An arginine projects from a loop at the end of an exposed strand on the target, the protein component of ribonuclease P from Enterococcus faecalis. A 91-residue minibinder is modelled against this site. All structures here are computed, and every change in binding is a prediction rather than a measurement.

Target: MKKSYRVKKEKEFQQVFNKKQSCANRRFVVYVLEKPQQAHFRVGISVGKKIGNAVTRNAVKRKIRASLFQLKDRISPEIDFIVIARPGLEKLSSEEVKANLTHVLNLAKILDVREGIE

Starting binder: NKEKERIKKEILSIFRKILLSKSKKKREEYNEQINELMKHLSPEDNLEVFEEALEIIDEMGIEAPWTMTFKADPKNGGRFRFDIDFPDSDQ

Predicted starting complex, target first:
């Protein structure tokens, strides 16, 4: 995932958290901020200490980034969003991580929203 | 302040009843009660309640698949709506 697709600044993270649109399933929480006229989405990933030690958290982050890369062309461009790992995600395979991420992004209405629009 | 805290506590009390209920109909009724109460709170206060509800799920060790959303409802002019659902739990 290109670095321009990442939410990097603490101030920008706070703006996404404060925007009141949130969706969760058992494995993920997603907060969404609409960014009109933005060329491509930006994403922040948060993996907390409840997930495990630094090695475990980094492994989870890698799986989430890989899933986001595979999904990038299906994600709405005019958003910033934050993906938060929930406990238990560390025990899932890469395929299960992608399935749960796909599910929560669809729940948030930011997956496949504009595809096929004539 | 005291009224908003009372409302928040009532919402979370109803939310716990949803988590303990095995009836889809009762869960839907409780969900509507939550939304009626949320009309009296700011969107920021309701987001705080959403986040506290996630902590309750973690505390109670809920293992069944679930989804939870707090977002604008296009059918109601964009007014925010809370929903919790257990898609594989039909009892």
């Amino acid at each position: 995932m290109k670095k321009s697709y990442r939410v990097k600044k603490e101030k920008e993270f706070q703006q996404v958290f404060n925007k009141k649109q949130s969706c969760a399933n058992r494995r993920f929480v997603v907060y969404v901020l609409e960014k009109p006229q933005q060329a491509h989405f930006r994403v922040g990933i948060s993996v907390g200490k409840k997930i495990g030690n630094a090695v475990t958290r980094n492994a989870v982050k890698r799986k989430i980034r890989a899933s986001l890369f595979q999904l990038k062309d299906r994600i709405s461009p005019e958003i910033d969003f934050i993906v938060i790992a929930r406990p238990g995600l560390e025990k899932l395979s890469s395929e299960e991580v992608k399935a749960n991420l796909t599910h929560v992004l669809n729940l948030a209405k930011i997956l496949d929203v504009r595809e096929g629009i004539e | 302040n005291k009224e908003k805290e009372r409302i928040k506590k009532e919402i979370l009390s109803i939310f716990r009843k949803i988590l303990l209920s095995k009836s889809k109909k009762k869960r839907e009724e409780y969900n509507e009660q939550i939304n009626e109460l949320m009309k009296h709170l700011s969107p920021e206060d309701n987001l705080e309640v959403f986040e506290e509800a996630l902590e309750i799920i973690d505390e109670m060790g809920i293992e069944a698949p679930w989804t939870m959303t707090f977002k604008a409802d296009p059918k109601n002019g964009g007014r925010f709506r809370f929903d919790i659902d257990f898609p594989d739990s039909d009892q």

The binder's first strand pairs with the target's, Met68 to target Ala24 and Phe70 to target Ser22, through backbone hydrogen bonds. Its third helix lies over target Val29 and Tyr31, and a loop carrying Trp66 meets that arginine, Arg26. Edits are always to the binder, and the residues they touch are the target's. Each mutant is compared with the template, the best design so far.

The first mutant is Leu20→Lys + Met68→Ile + Thr69→Lys. Leu20, in the first helix, has no steady contact, Met68 pairs with Ala24, and Thr69 rests on Cys23 and Leu107. Predicted affinity decreases sharply. Ile68 keeps the backbone bond, but Lys69 only grazes its neighbours, and the contacts from Leu54 to Val29 and Lys71 to the Leu107 backbone disappear. A long, charged side chain may suit the nonpolar patch poorly.

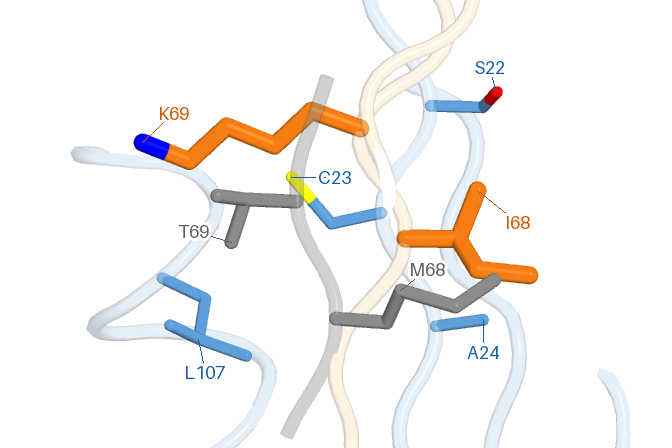
Met68→Ile and Thr69→Lys beside target Ser22, Cys23, Ala24 and Leu107, with old side chains gray, new ones orange and target residues blue. Dashes in these pictures mark polar contacts in a single prediction; the text goes by what most predictions agree on, which may be fewer bonds.

Next comes Leu54→Asp + Ala64→His + Met68→Leu. Helical Leu54 covers Val29, Ala64 in the loop brushes Arg26, and Met68 pairs with Ala24. The modelled interaction gets much weaker, with no reliable placement of the binder. Putting a carboxylate against valine is one plausible cost.

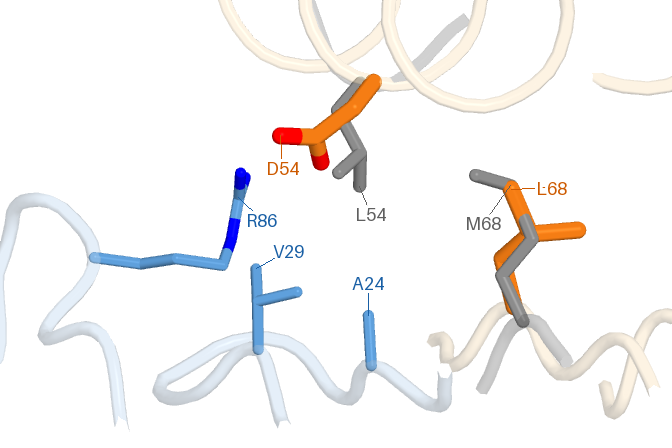
Leu54→Asp and Met68→Leu, overlaid on the template's pose, near target Ala24, Val29 and Arg86.

In Glu51→Met + Trp66→Glu + Thr69→Asp, the old residues supply a hydrogen bond to Tyr31, broad packing on Ala24, Asn25, Arg26 and Arg86, and contact with Cys23 and Leu107, respectively. The mutant is predicted to destabilize the complex severely, and its position is uncertain. Glutamate complements arginine's charge but probably cannot replace the indole's wide surface.

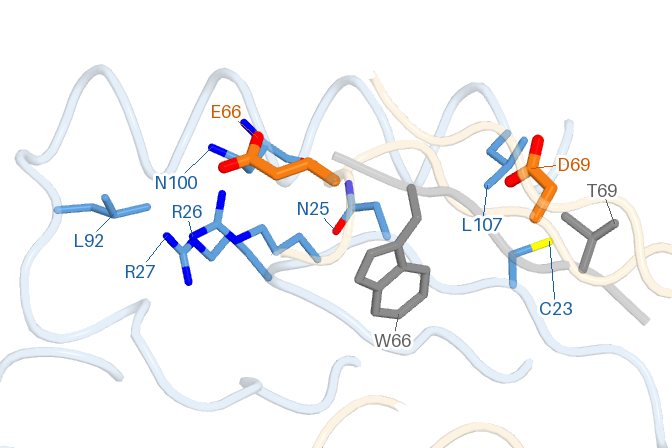
Trp66→Glu and Thr69→Asp, overlaid on the template's pose, with target residues including Cys23, Asn25, Arg26 and Leu107.

Glu51→Leu + Asp58→Glu + Glu63→Leu changes three acids. Glu51 bonds to Tyr31, Asp58 forms a salt bridge from the helix to Arg86, and the Glu63 backbone bonds to Arg26. Predicted affinity falls steeply, and no dependable pose emerges. Removing two negative charges near a basic surface may contribute, as may lengthening the acid that meets Arg86.

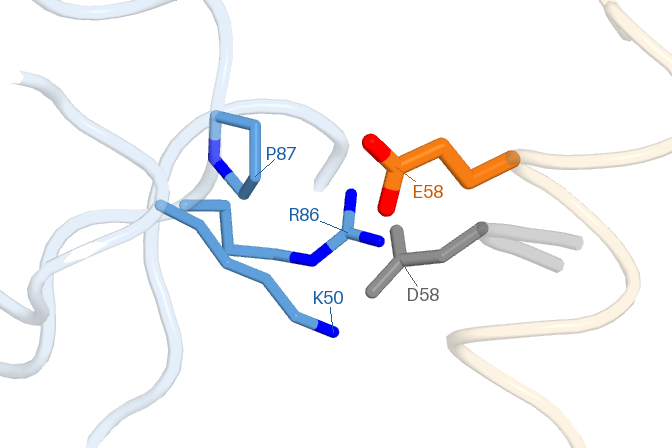
Asp58→Glu with target Lys50, Arg86 and Pro87.

Leu54→Ile + Phe70→Thr alters the residue on Val29 and the strand residue paired with Ser22. The modelled interaction gets weaker. Thr70 retains the backbone bond, while Ile54 only skims Ala24, Val29 and Arg86, and Lys71 loses its bond to Leu107. Isoleucine branches closer to the backbone than leucine, so shape may matter as well as hydrophobicity.

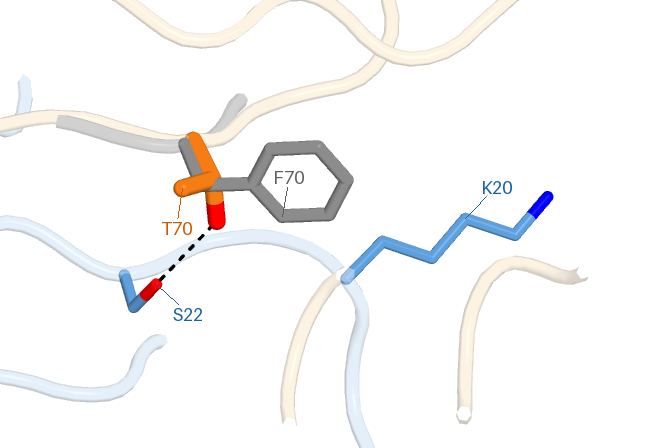
Phe70→Thr beside target Lys20 and Ser22.

Ala64→Pro + Met68→Ile + Lys71→Tyr replaces a light touch on Arg26, the partner of Ala24, and a strand lysine that lies on Gln21 and bonds to the Leu107 backbone. A large decrease in affinity is predicted, without a trustworthy pose. Proline could distort the loop, and tyrosine may be unable to reproduce lysine's bond.

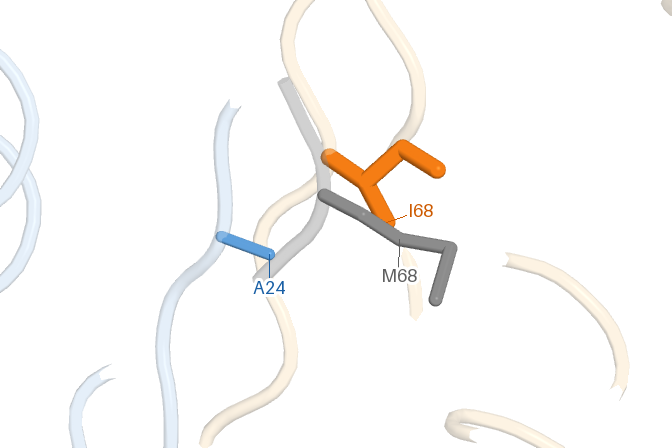
Met68→Ile opposite target Ala24.

In Glu63→His + Met68→Arg + Phe80→Gln, the first two positions hydrogen-bond through their backbones to Arg26 and Ala24, while Phe80, on the second strand, lies against Lys20 and Gln21. The computed interaction is far weaker and the placement unreliable. Losing an acid and adding an arginine plausibly works against this positively charged site.

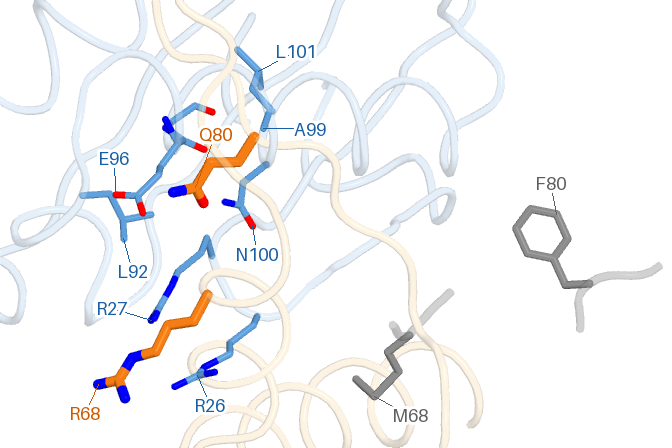
Met68→Arg and Phe80→Gln, overlaid on the template's pose, with target residues including Arg26, Arg27, Leu92 and Asn100.

Leu54→Tyr + Thr67→Leu + Met68→Val involves the contacts with Val29, Leu107 and Ala24, in that order. It is predicted to destabilize the complex greatly, leaving no clear binding geometry. Tyrosine may be too bulky at 54. Met68 has also been replaced in several failing mutants, suggesting a role for its side chain, though it is never changed alone.

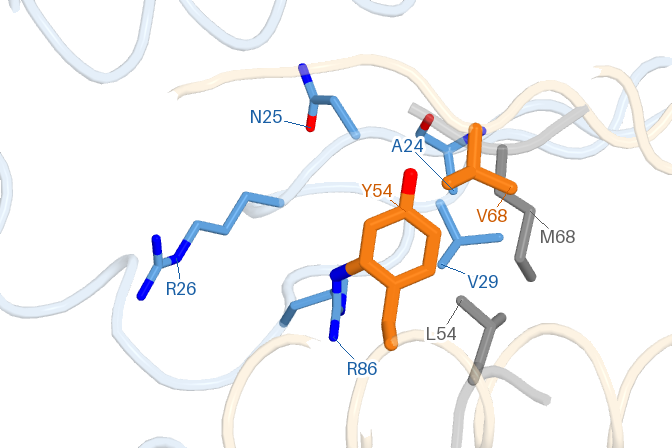
Leu54→Tyr and Met68→Val near target Ala24, Asn25, Arg26, Val29 and Arg86.

The next mutant is Asn46→Glu + Glu51→Gln + Phe80→Gln. Asn46, in the third helix, has no regular partner, Glu51 bonds to Tyr31, and Phe80 touches Lys20 and Gln21. Predicted affinity increases, and all three edits enter the template. Gln51 now only brushes Tyr31, but Leu47 and Phe50 settle onto that ring, and Phe50 also reaches Cys23. Gln80 stays against Lys20. Closer nonpolar packing may outweigh the lost hydrogen bond, although no single edit can be credited.

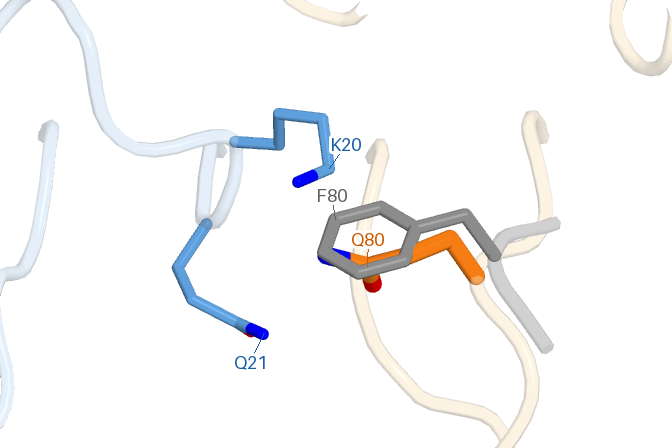
Phe80→Gln beside target Lys20 and Gln21.

Phe50→Trp + Leu54→Glu + Ala72→Leu follows. Phe50 sits on Ser22, Cys23 and Tyr31, Leu54 sits on Val29, and Ala72 on the strand has no lasting contact. The modelled interaction weakens drastically, and the binder finds no convincing position. A larger ring and a new charge could both disrupt the helix's nonpolar face.

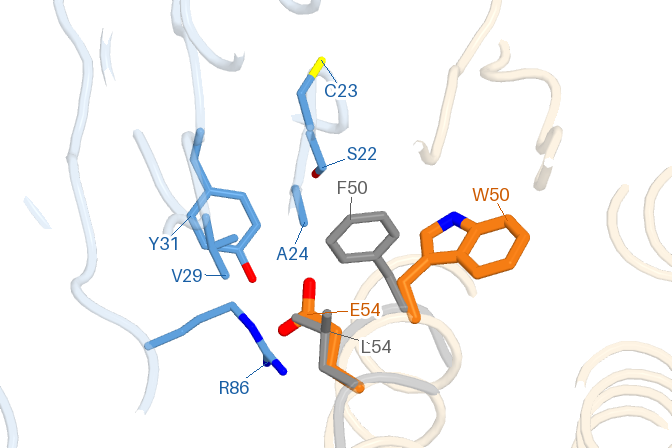
Phe50→Trp and Leu54→Glu, overlaid on the template's pose, with target Ser22, Cys23, Val29, Tyr31 and Arg86.

In Glu46→Ala + Leu47→Arg + Glu63→Phe, Glu46 has no steady partner, Leu47 touches Phe17 and Tyr31, and Glu63 bonds to Arg26. Predicted affinity decreases. Phe63 preserves the backbone bond, but Arg47 lies against Asn18 instead, Phe50 trades Cys23 and Tyr31 for Val29, and Lys71 releases Leu107. The loss of packing around Tyr31 is a likely cause, perhaps along with the more positive charge.

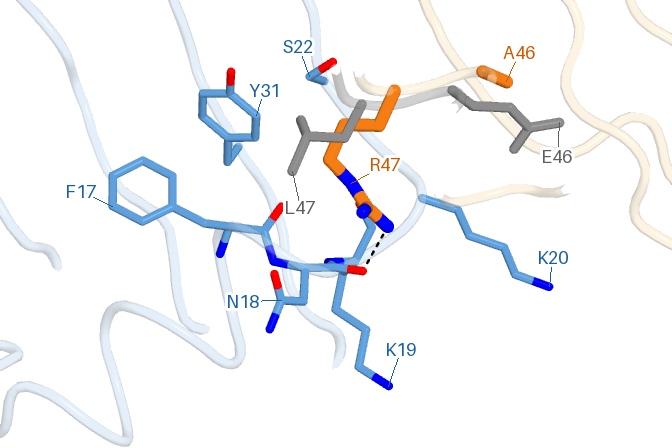
Leu47→Arg and Glu46→Ala near target Phe17, Asn18, Lys20 and Tyr31.

Pro43→Tyr + Leu47→Val + Leu54→Glu runs along the third helix, where Pro43 meets Lys20, Leu47 meets Phe17 and Tyr31, and Leu54 meets Val29. The complex is predicted to be strongly destabilized, with no credible pose. Valine may fall short of the aromatic rings, and an acid again faces Val29.

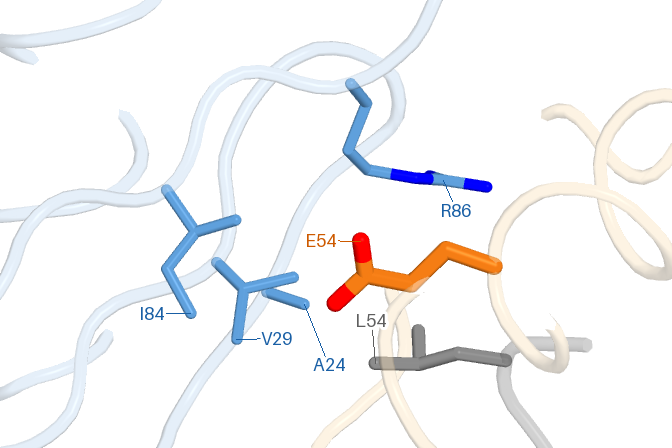
Leu54→Glu among target Ala24, Val29, Ile84 and Arg86.

Leu54→Tyr + Glu63→Arg + Thr67→Pro changes the residues touching Val29, Arg26 and Leu107. Computed affinity drops a long way, and the binder's position is unresolved. Arginine would bring like charge near Arg26, and proline, lacking an amide hydrogen, could disturb the start of the strand.

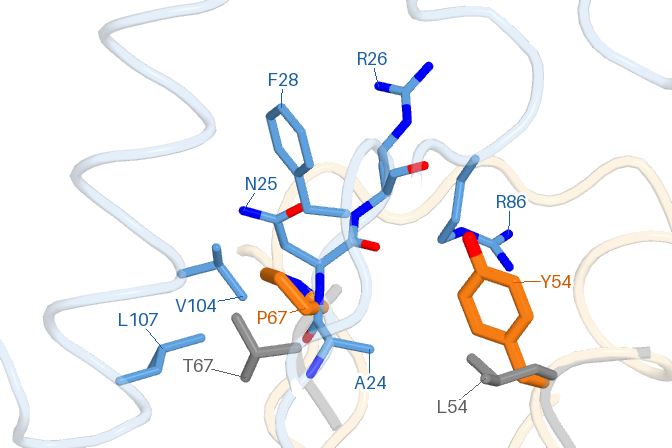
Leu54→Tyr and Thr67→Pro, overlaid on the template's pose, with target residues including Ala24, Arg26, Arg86 and Leu107.

Pro43→Asp + Leu47→Phe + Leu54→Ala revisits the helix contacts with Lys20, with Phe17 and Tyr31, and with Val29. The modelled interaction gets much weaker. Asp43 hardly reaches Lys20, Phe47 keeps only Tyr31, and Ala54 leaves Val29 and just grazes Arg86. Phe50 loses Cys23 and Tyr31, and Lys71 its bond to Leu107. Alanine is probably too small to seat this helix.

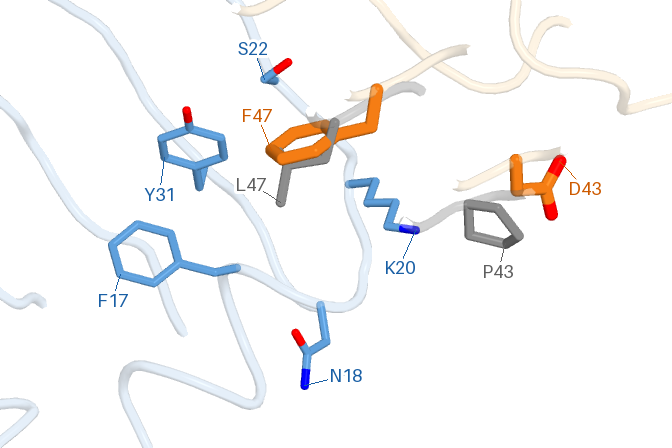
Leu47→Phe and Pro43→Asp near target Phe17, Asn18, Lys20 and Tyr31.

In Pro65→Glu + Asp85→Lys, the loop proline lightly touches Arg26, and Asp85 on the second strand has no steady contact. The pair is predicted to stabilize the complex, and both edits join the template. Glu65 forms a salt bridge with Arg26, and a close approach of like charges between binder Lys71 and target Lys109 disappears. Lys85 gains no partner, so the new bridge is the likelier explanation, though it is not tested separately.

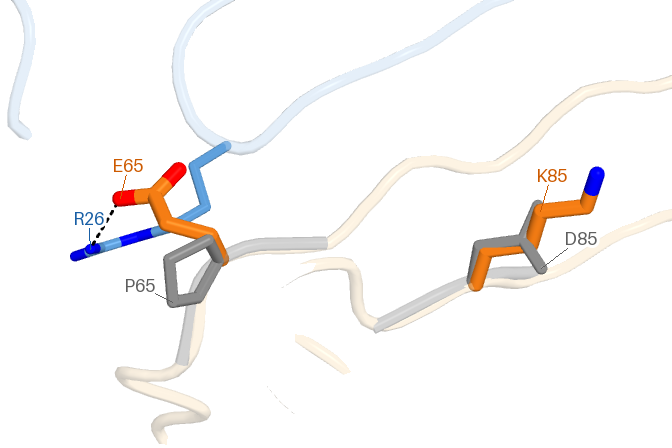
Pro65→Glu and Asp85→Lys, with target Arg26.

Glu55→Lys + Phe70→Tyr + Phe86→Lys changes two residues without steady contacts, in the third helix and a loop, and the strand partner of Ser22. Predicted affinity is essentially unchanged, so the template stays. Tyr70 keeps its backbone bond and adds packing on Ser22, Gln51 bonds to Tyr31, and Ala72 pairs with Lys20. Meanwhile Pro43 leaves Lys20, and Lys71 loses Gln21 and Leu107. These gains and losses may cancel.

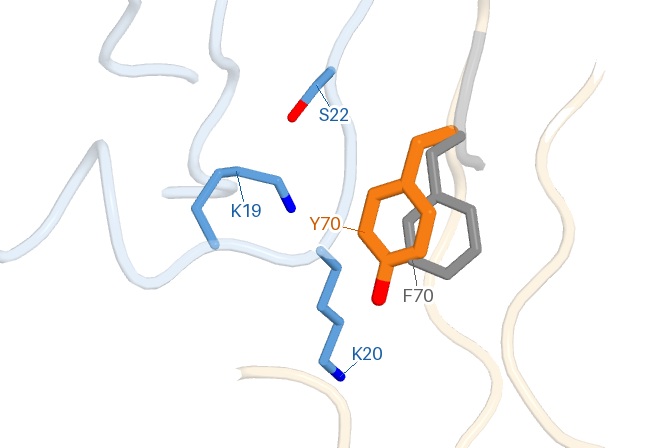
Phe70→Tyr beside target Lys19, Lys20 and Ser22.

The best design therefore carries Asn46→Glu + Glu51→Gln + Pro65→Glu + Phe80→Gln + Asp85→Lys. Its interface is confidently modelled, and its predicted affinity is far above that of the start.

Final binder: NKEKERIKKEILSIFRKILLSKSKKKREEYNEQINELMKHLSPEDELEVFQEALEIIDEMGIEAEWTMTFKADPKNGGRQRFDIKFPDSDQ

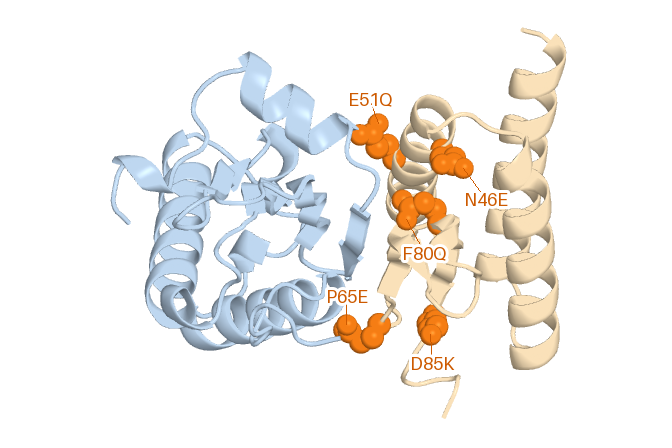
The final complex, with the target pale blue, the binder pale orange and side chains that differ from the start as orange spheres.

For this target, the predictions favor a binder strand paired with target Ser22 and Ala24, with Met68 retained and an aromatic residue at 70. Small threonines at 67 and 69 meet target Leu107 and Cys23, and Lys71 bonds to the Leu107 backbone. The neighbouring helix needs well-fitted nonpolar side chains: Leu47 and Phe50 on target Tyr31, and Leu54 on target Val29. At one end, Pro43 and Gln80 meet target Lys20, the glutamine also bonding to its backbone. At the other, Trp66 packs on target Arg26 and Arg86, while Glu63 and Glu65 form salt bridges with the former and Asp58 with the latter.

Because edits come in groups, the cautions are inferences. The predictions argue against changing the size, shape or charge of binder Leu54, replacing Met68 or Trp66, placing charges on the target's nonpolar patches, and removing acids near its arginines.